The target was the Cyanophycin synthase-like N-terminal domain-containing protein from Eggerthellaceae.

Target sequence: MLVLERIAVRADRISVLVRLAPGAPRRTDAALAARVVAAFPDLPRHACVNDRGSTFSAVMNDTPLPHLLEHLVISLMLRDDATPAHAVHVGTTEWLNEAEGLARVEVTYTDDLVALRALRDATAFLNDEGRE

Starting nanobody, numbered sequentially along the chain: EVQLVESGGGVVQPGGSLRLSCAASGSIFSIYLMAWYRQAPGKQRELVALIDSEGSITSADSVKGRFTISRVNAKDTVYLQMNSLRPEDTALYYCYMIDQVGGNLYDYWGQGTLVTVSS

Co-folded model of the target and the binder:
Amino acid sequence: MLVLERIAVRADRISVLVRLAPGAPRRTDAALAARVVAAFPDLPRHACVNDRGSTFSAVMNDTPLPHLLEHLVISLMLRDDATPAHAVHVGTTEWLNEAEGLARVEVTYTDDLVALRALRDATAFLNDEGRE
Amino acid sequence: EVQLVESGGGVVQPGGSLRLSCAASGSIFSIYLMAWYRQAPGKQRELVALIDSEGSITSADSVKGRFTISRVNAKDTVYLQMNSLRPEDTALYYCYMIDQVGGNLYDYWGQGTLVTVSS
């Protein structure tokens, strides 16, 4: 289970503090990644700065769960009808306190309500999948 | 169920002031984010001002210096002090809040309060 402890809406981005519950997985695994790709087939192709490659596919089977949230929010914003066809969203994820399961996720947006809806739906998706 | 109750709208002359208020009632767990949006005829709904649970404020450039959002004493209540009103501020003003329950977000809209700035 993950909880958003803060949502800050800035002029060009959202910034969220994500808390993972003590019993929640900290990282993705191959089973979760497969289920997520079935619902979000664009995820493997997202550009992503990482130490294994240039796209999310390089790390998606073993990456921090808040990092997956970042990419889910981007995917949901890109599929929204109000988003311009050539929109580019930039996201970052960092642990603030890994031992306590606290991370910051930031994503740029073109429409603040689209970003808030994407955040709601991405959070619900991950919390539902985490019930296994 | 949760209801947002807005008040304070009305007709005012240019240069005037209004104070909007919005209170949440019902089964509230943890109101996380409070905001005002507005929609003028023929336009899309736009953010006016937002205040998060830490008290950080984001405002539209068109209202900076004139409108002030605040949360005071009651955690379930948000205000918008609107000063130096202009005809282009005429719109239906909506209260918006996010509640978080069991890790999931629930958002709520008020029905809107009309602000008309005209002579």
């Amino acid at each position: 289970m993950l909880v958003l402890e803060r949502i800050a809406v800035r002029a060009d981005r959202i910034s969220v503090l994500v808390r993972l519950a003590p019993g929640a997985p900290r990282r993705t695994d191959a089973a979760l990644a497969a289920r997520v790709v079935a619902a979000f087939p664009d995820l493997p192709r997202h550009a992503c700065v990482n130490d294994r490659g240039s796209t999310f596919s390089a790390v998606m089977n073993d990456t921090p769960l808040p990092h997956l949230l970042e990419h889910l929010v981007i995917s949901l914003m890109l599929r929204d009808d109000a988003t311009p066809a050539h929109a580019v969203h930039v996201g970052t994820t960092e642990w603030l306190n890994e031992a306590e399961g606290l991370a910051r996720v930031e994503v740029t947006y073109t429409d603040d309500l689209v970003a808030l809806r994407a955040l709601r739906d991405a959070t619900a998706f991950l919390n539902d999948e985490g019930r296994e | 169920e949760v209801q947002l109750v807005e008040s304070g709208g009305g007709v005012v002359q240019p240069g005037g002031s209004l104070r909007l208020s919005c209170a949440a009632s019902g089964s509230i767990f943890s109101i996380y984010l409070m905001a005002w949006y507005r929609q003028a005829p023929g336009k899309q709904r736009e953010l006016v001002a937002l205040i998060d649970s830490e008290g950080s404020i984001t405002s539209a450039d068109s209202v900076k210096g004139r409108f002030t959002i605040s949360r005071v004493n009651a955690k379930d209540t948000v205000y918008l002090q609107m000063n130096s009103l202009r005809p282009e501020d005429t719109a239906l003003y909506y209260c918006y809040m996010i509640d978080q329950v069991g890790g999931n977000l629930y958002d709520y809209w008020g029905q809107g309060t009309l602000v008309t700035v005209s002579s």

All structures and binding outcomes described here were computed, and none was measured experimentally.

## Design 1: L33E

The CDR1 mutation L33E was predicted to bind far worse than the starting nanobody, which remained the incumbent. L33 had rested against I7, on a strand of the target. The glutamate variant could not be placed reliably, plausibly because burying a charge against this hydrophobic side chain is costly.

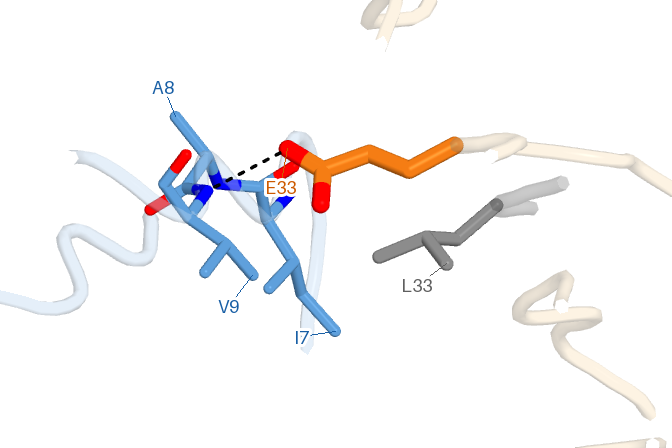
The L33E mutation near target I7, A8 and V9, with the old side chain in gray, the new one in orange and target residues in blue. These views use one predicted model apiece and draw its polar contacts as dashes; a bond that most other predictions lack is treated as absent in the text.

## Design 2: E54G and Q100T

Combining E54G in CDR2 with Q100T in CDR3 was strongly disfavored by the calculation. E54 had lain against target R6, while Q100 had touched target L4 and hydrogen-bonded to its backbone. Shorter residues may have failed to reach these partners, but no dependable complex emerged, and the two effects could not be separated.

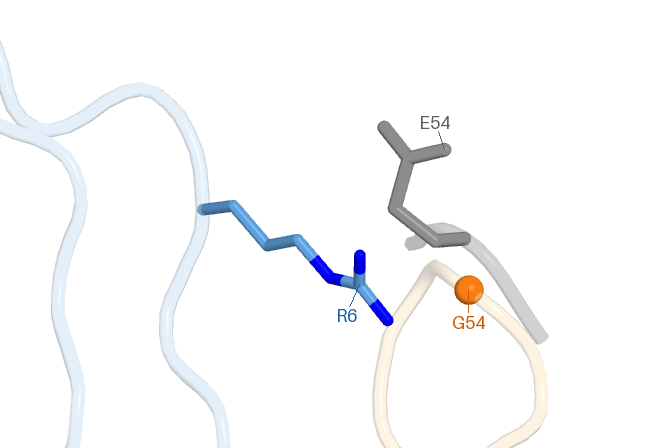
E54G beside target R6.

## Design 3: L33I and S56G

With L33I in CDR1 and S56G in CDR2, the nanobody was predicted to bind better and became the incumbent. Isoleucine kept the hydrophobic contact with target I7, whereas glycine gave up the serine's hydrogen bond to target R6. Binder Y32 also lost its packing on target L4 and its bonds to the E5 and R6 backbone. These losses did not explain the gain, and neither mutation could be credited alone.

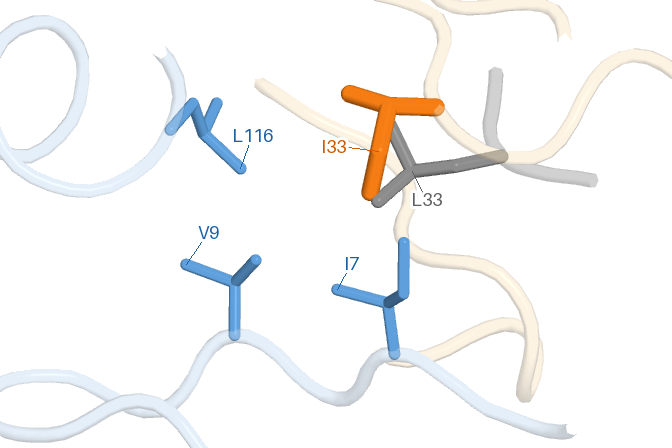
L33I with target I7, V9 and L116.

## Design 4: L105M

The calculation disfavored L105M in CDR3. Leucine had bridged the target's strand residues L4 and I7 and its helix residues L119 and R120. Methionine retained all but L4, and binder Q100 lost its bond to the L4 backbone, although binder Y32 gained contact with L4. The branched leucine probably fitted this groove more closely.

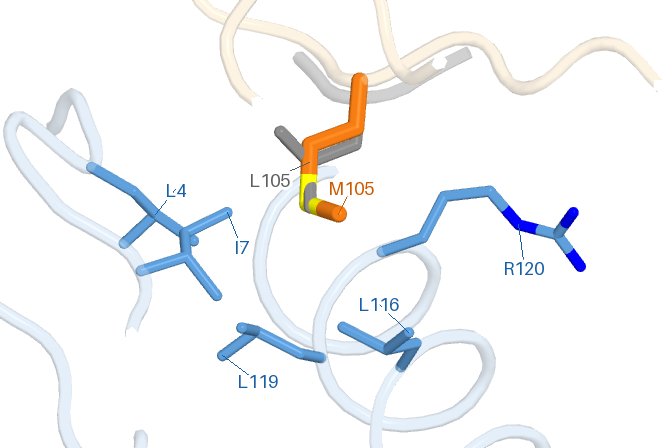
L105M among target L4, I7, L116, L119 and R120.

## Design 5: G103S

G103S, also in CDR3, was predicted to bind worse than the incumbent. Serine preserved the glycine's backbone hydrogen bond to target N127 and added packing against that residue, so no lost contact accounted for the result. The loop may have needed a conformation that glycine adopts more easily.

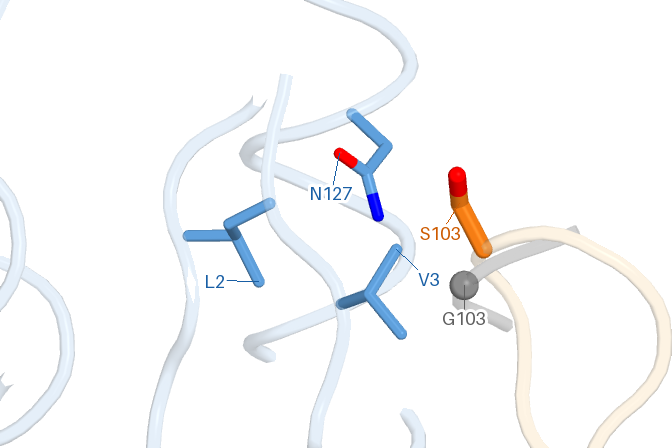
G103S near target L2, V3 and N127.

## Design 6: D52T

Predicted binding was far worse after the CDR2 mutation D52T. In the incumbent, D52 had touched target A8 and hydrogen-bonded to the V9 backbone. The threonine variant had no trustworthy modelled position, suggesting that a branched, neutral side chain could not replace the carboxylate at this strand edge.

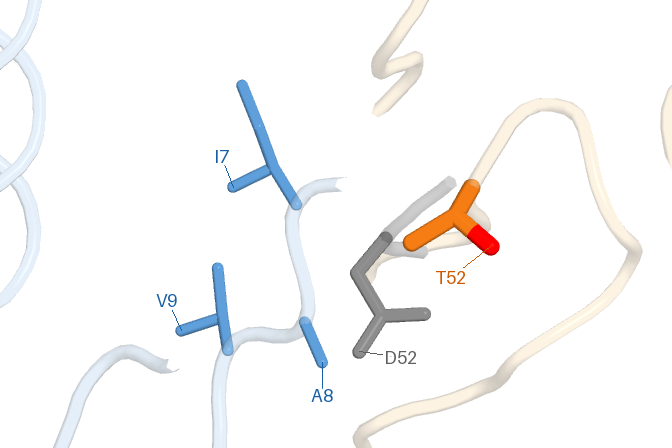
D52T alongside target I7, A8 and V9.

## Design 7: S53N

S53N in CDR2 was strongly favored by the calculation, and this design became the incumbent. Serine had packed against target I7 and formed hydrogen bonds with its backbone. Asparagine bonded to the backbone of target E5 instead, and in the new complex binder D52 formed a salt bridge with target R6. The longer amide may have let the loop settle more favorably along the strand.

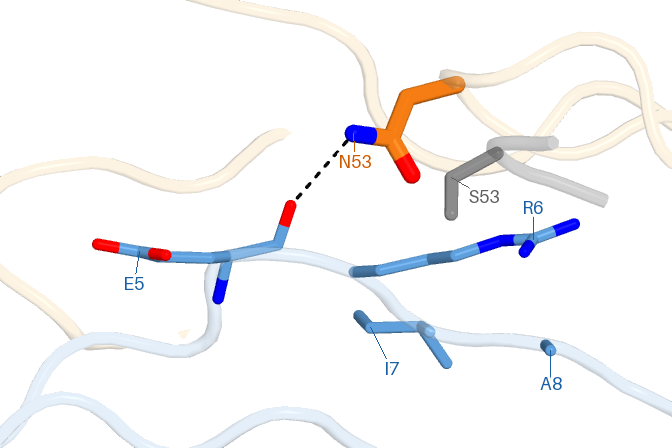
S53N beside target E5, R6, I7 and A8.

## Design 8: I33L and L105V

The pair I33L and L105V was predicted to bind far worse. The restored leucine in CDR1 still met target I7, but valine in CDR3 reached only R120, losing target L4, I7 and L119. Binder L47, Y96 and I98 also lost contacts around the target helix. An underfilled groove was a likely cause, consistent with the sensitivity seen for L105M, although valine was not tested alone.

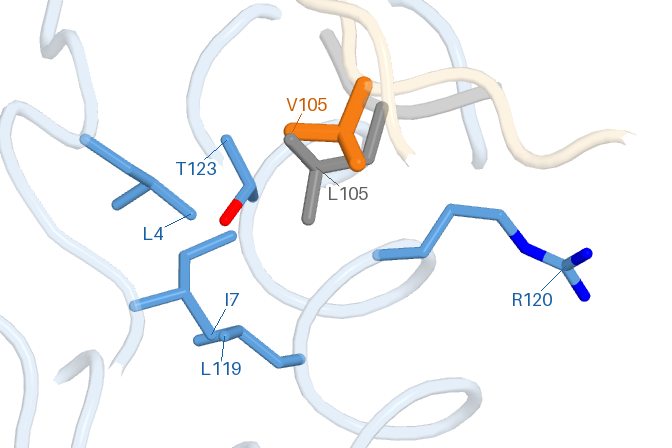
L105V with target L4, I7, L119, R120 and T123.

## Design 9: N53F and I98F

The calculation strongly disfavored N53F together with the CDR3 mutation I98F. F53 lost the hydrogen bond to the target E5 backbone and found no lasting partner. F98 extended the isoleucine's contact with target L116 to I7 and R120, but binder D52 lost its salt bridge to R6 and binder N104 its bond to N127. The added hydrophobic packing apparently did not offset the lost polar contacts.

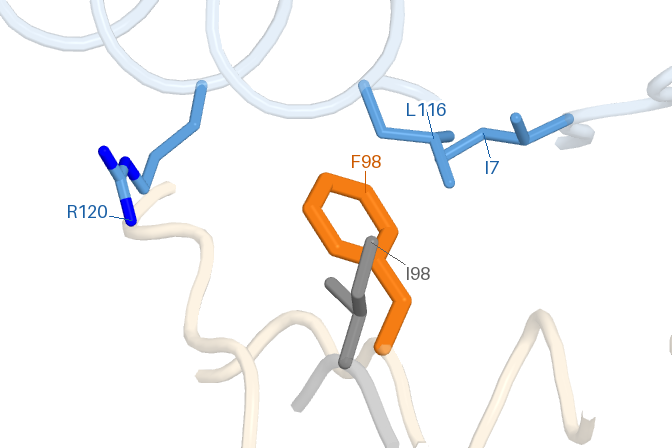
I98F near target I7, L116 and R120.

## Design 10: L50Y and T58I

Two CDR2 mutations, L50Y and T58I, gave far worse predicted binding. Tyrosine kept the leucine's contact with target V9, reached L116 and hydrogen-bonded to D112. Isoleucine, which has no hydroxyl, lost the threonine's bond to the V9 backbone and lay against target R10. Binder L47 also left D112, and binder N104 lost its bond to N127. Either crowding by the ring or the missing hydroxyl could have been responsible.

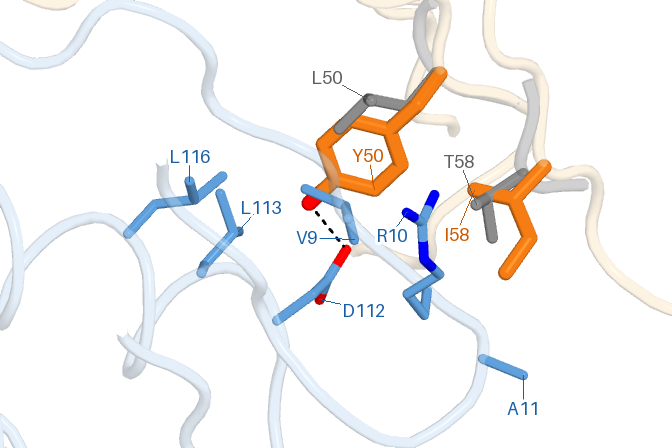
L50Y and T58I with target V9, R10, A11, D112, L113 and L116.

## Design 11: G103T

G103T was heavily disfavored by the calculation. Glycine had bonded through its backbone to target N127, whereas the threonine variant yielded no reliable arrangement on the target. Together with G103S, this suggested that the loop had little tolerance for a side chain here.

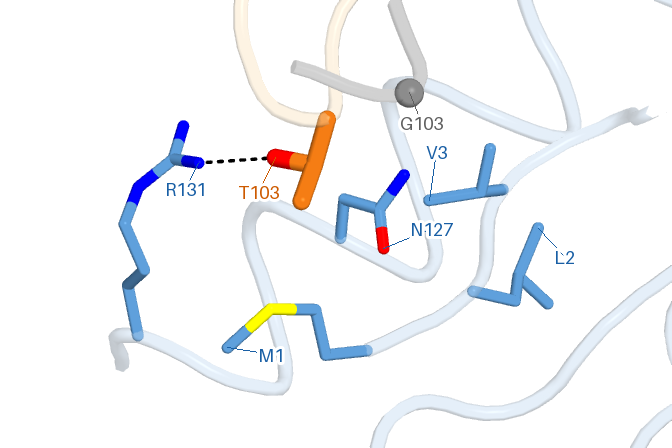
G103T near target M1, L2, V3, N127 and R131.

## Design 12: G102N and G103A

Replacing both CDR3 glycines, through G102N and G103A, was predicted to make binding far worse. G102 had only grazed target N127, and asparagine made no persistent contact. A103 touched target M1 but lost the backbone bond to N127, and binder N104 lost its own bond to that residue. The loop's shape may have depended on glycine, though the pair did not isolate either position.

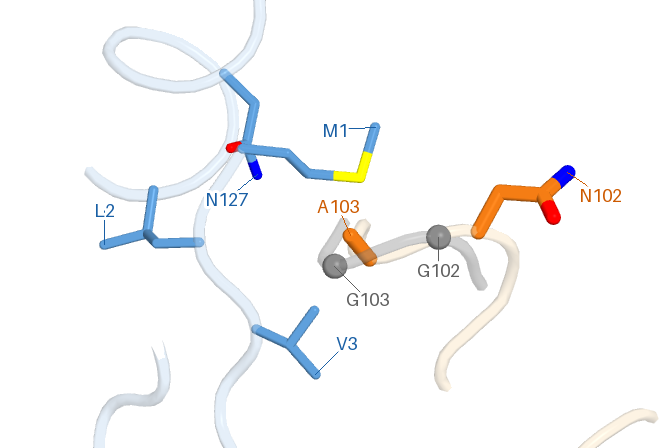
G103A and G102N near target M1, L2, V3 and N127.

## Design 13: T58D and D107Q

A design carrying T58D in CDR2 and D107Q in CDR3 was predicted to bind far worse. D58 lay against target V9 and R10 without the threonine's hydrogen bond to the V9 backbone. Neutral Q107 exchanged a salt bridge with target R120 for a bond to the L116 backbone. The L47 and N104 contacts lost in design 10 disappeared again, and either mutation could have contributed.

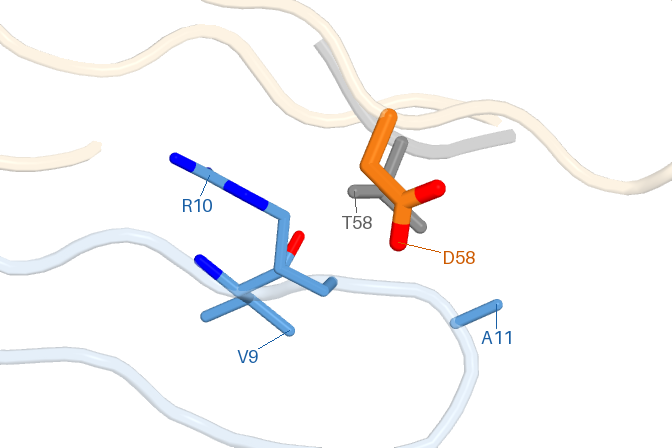
T58D beside target V9, R10 and A11.

## Design 14: E54D and Q100L

E54D with Q100L was disfavored by the calculation. The shorter D54 kept a salt bridge to target R6 but no longer packed against it. L100 touched target L4 and I7 but could not reproduce the glutamine's hydrogen bond to the L4 backbone. Binder Y32 and G103 gained bonds to the target backbone, while D52 and N53 lost their polar links to R6 and E5, an exchange that appeared unfavorable overall.

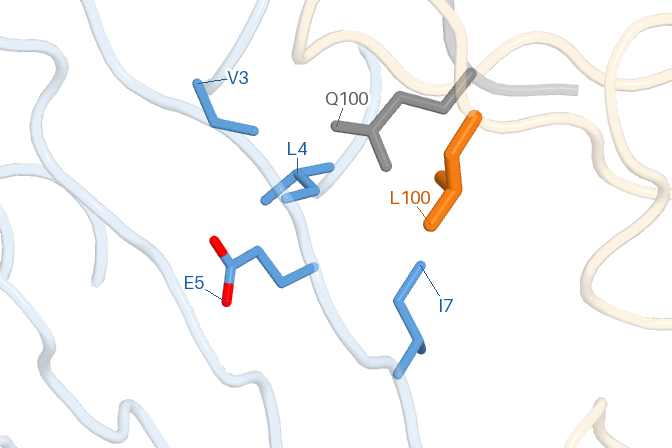
Q100L with target V3, L4, E5 and I7.

## Design 15: G56K and G102R

Introducing G56K in CDR2 and G102R in CDR3 led to far worse predicted binding. G56 had only brushed target R6, and lysine brought a positive charge close to both R6 and R10. R102, like the glycine before it, made only marginal contact with target N127, and also skimmed M1. Repulsion at position 56 was a plausible cause, though the lost glycines may also have mattered.

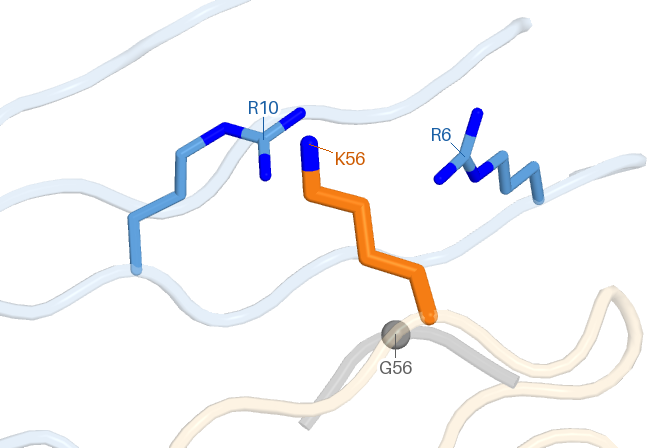
G56K near target R6 and R10.

## What the predictions favored

The best design was design 7, which carried L33I, S56G and S53N. It was predicted to bind far better than the starting nanobody, with a confidently modelled interface.

Final sequence: EVQLVESGGGVVQPGGSLRLSCAASGSIFSIYIMAWYRQAPGKQRELVALIDNEGGITSADSVKGRFTISRVNAKDTVYLQMNSLRPEDTALYYCYMIDQVGGNLYDYWGQGTLVTVSS

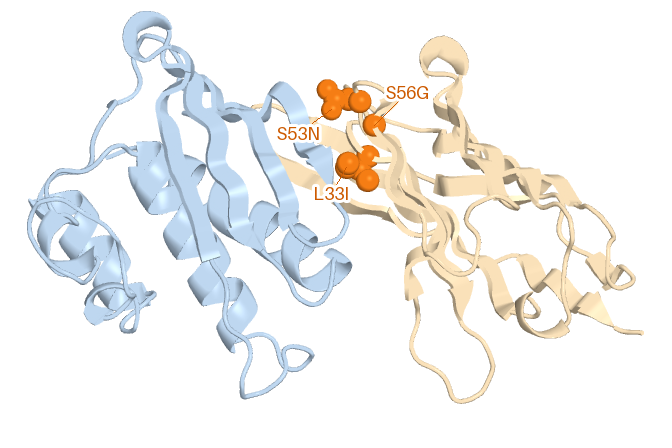
The whole final complex, with the target in pale blue, the binder in pale orange and side chains that differ from the start as orange spheres.

The predictions favored a binder that covered the hydrophobic surface between the target's strand and helix with well-fitted side chains. Binder L105 spanned target L4, I7, L119 and R120, while Y32 and I33 met I7, L50 met V9 and I98 met L116. Binder Y37, Y96 and W109 covered target L113, with Y37 and L47 also engaging D112.

Around this core, the favored design offered hydrogen bonds to the exposed target backbone, from Q100 to L4, N53 to E5 and T58 to V9. The clearest single gain came from asparagine at position 53. Acidic residues complemented the target's arginines, D52 and E54 at R6 and D107 at R120, while binder G103 and N104 held target N127.

The calculations argued against a charge at binder position 33, threonine at 52, a side chain at 103 and replacement of L105. Evidence from paired mutations also cautioned against positive charge near target R6 and R10, and against trading backbone hydrogen bonds for extra hydrophobic bulk.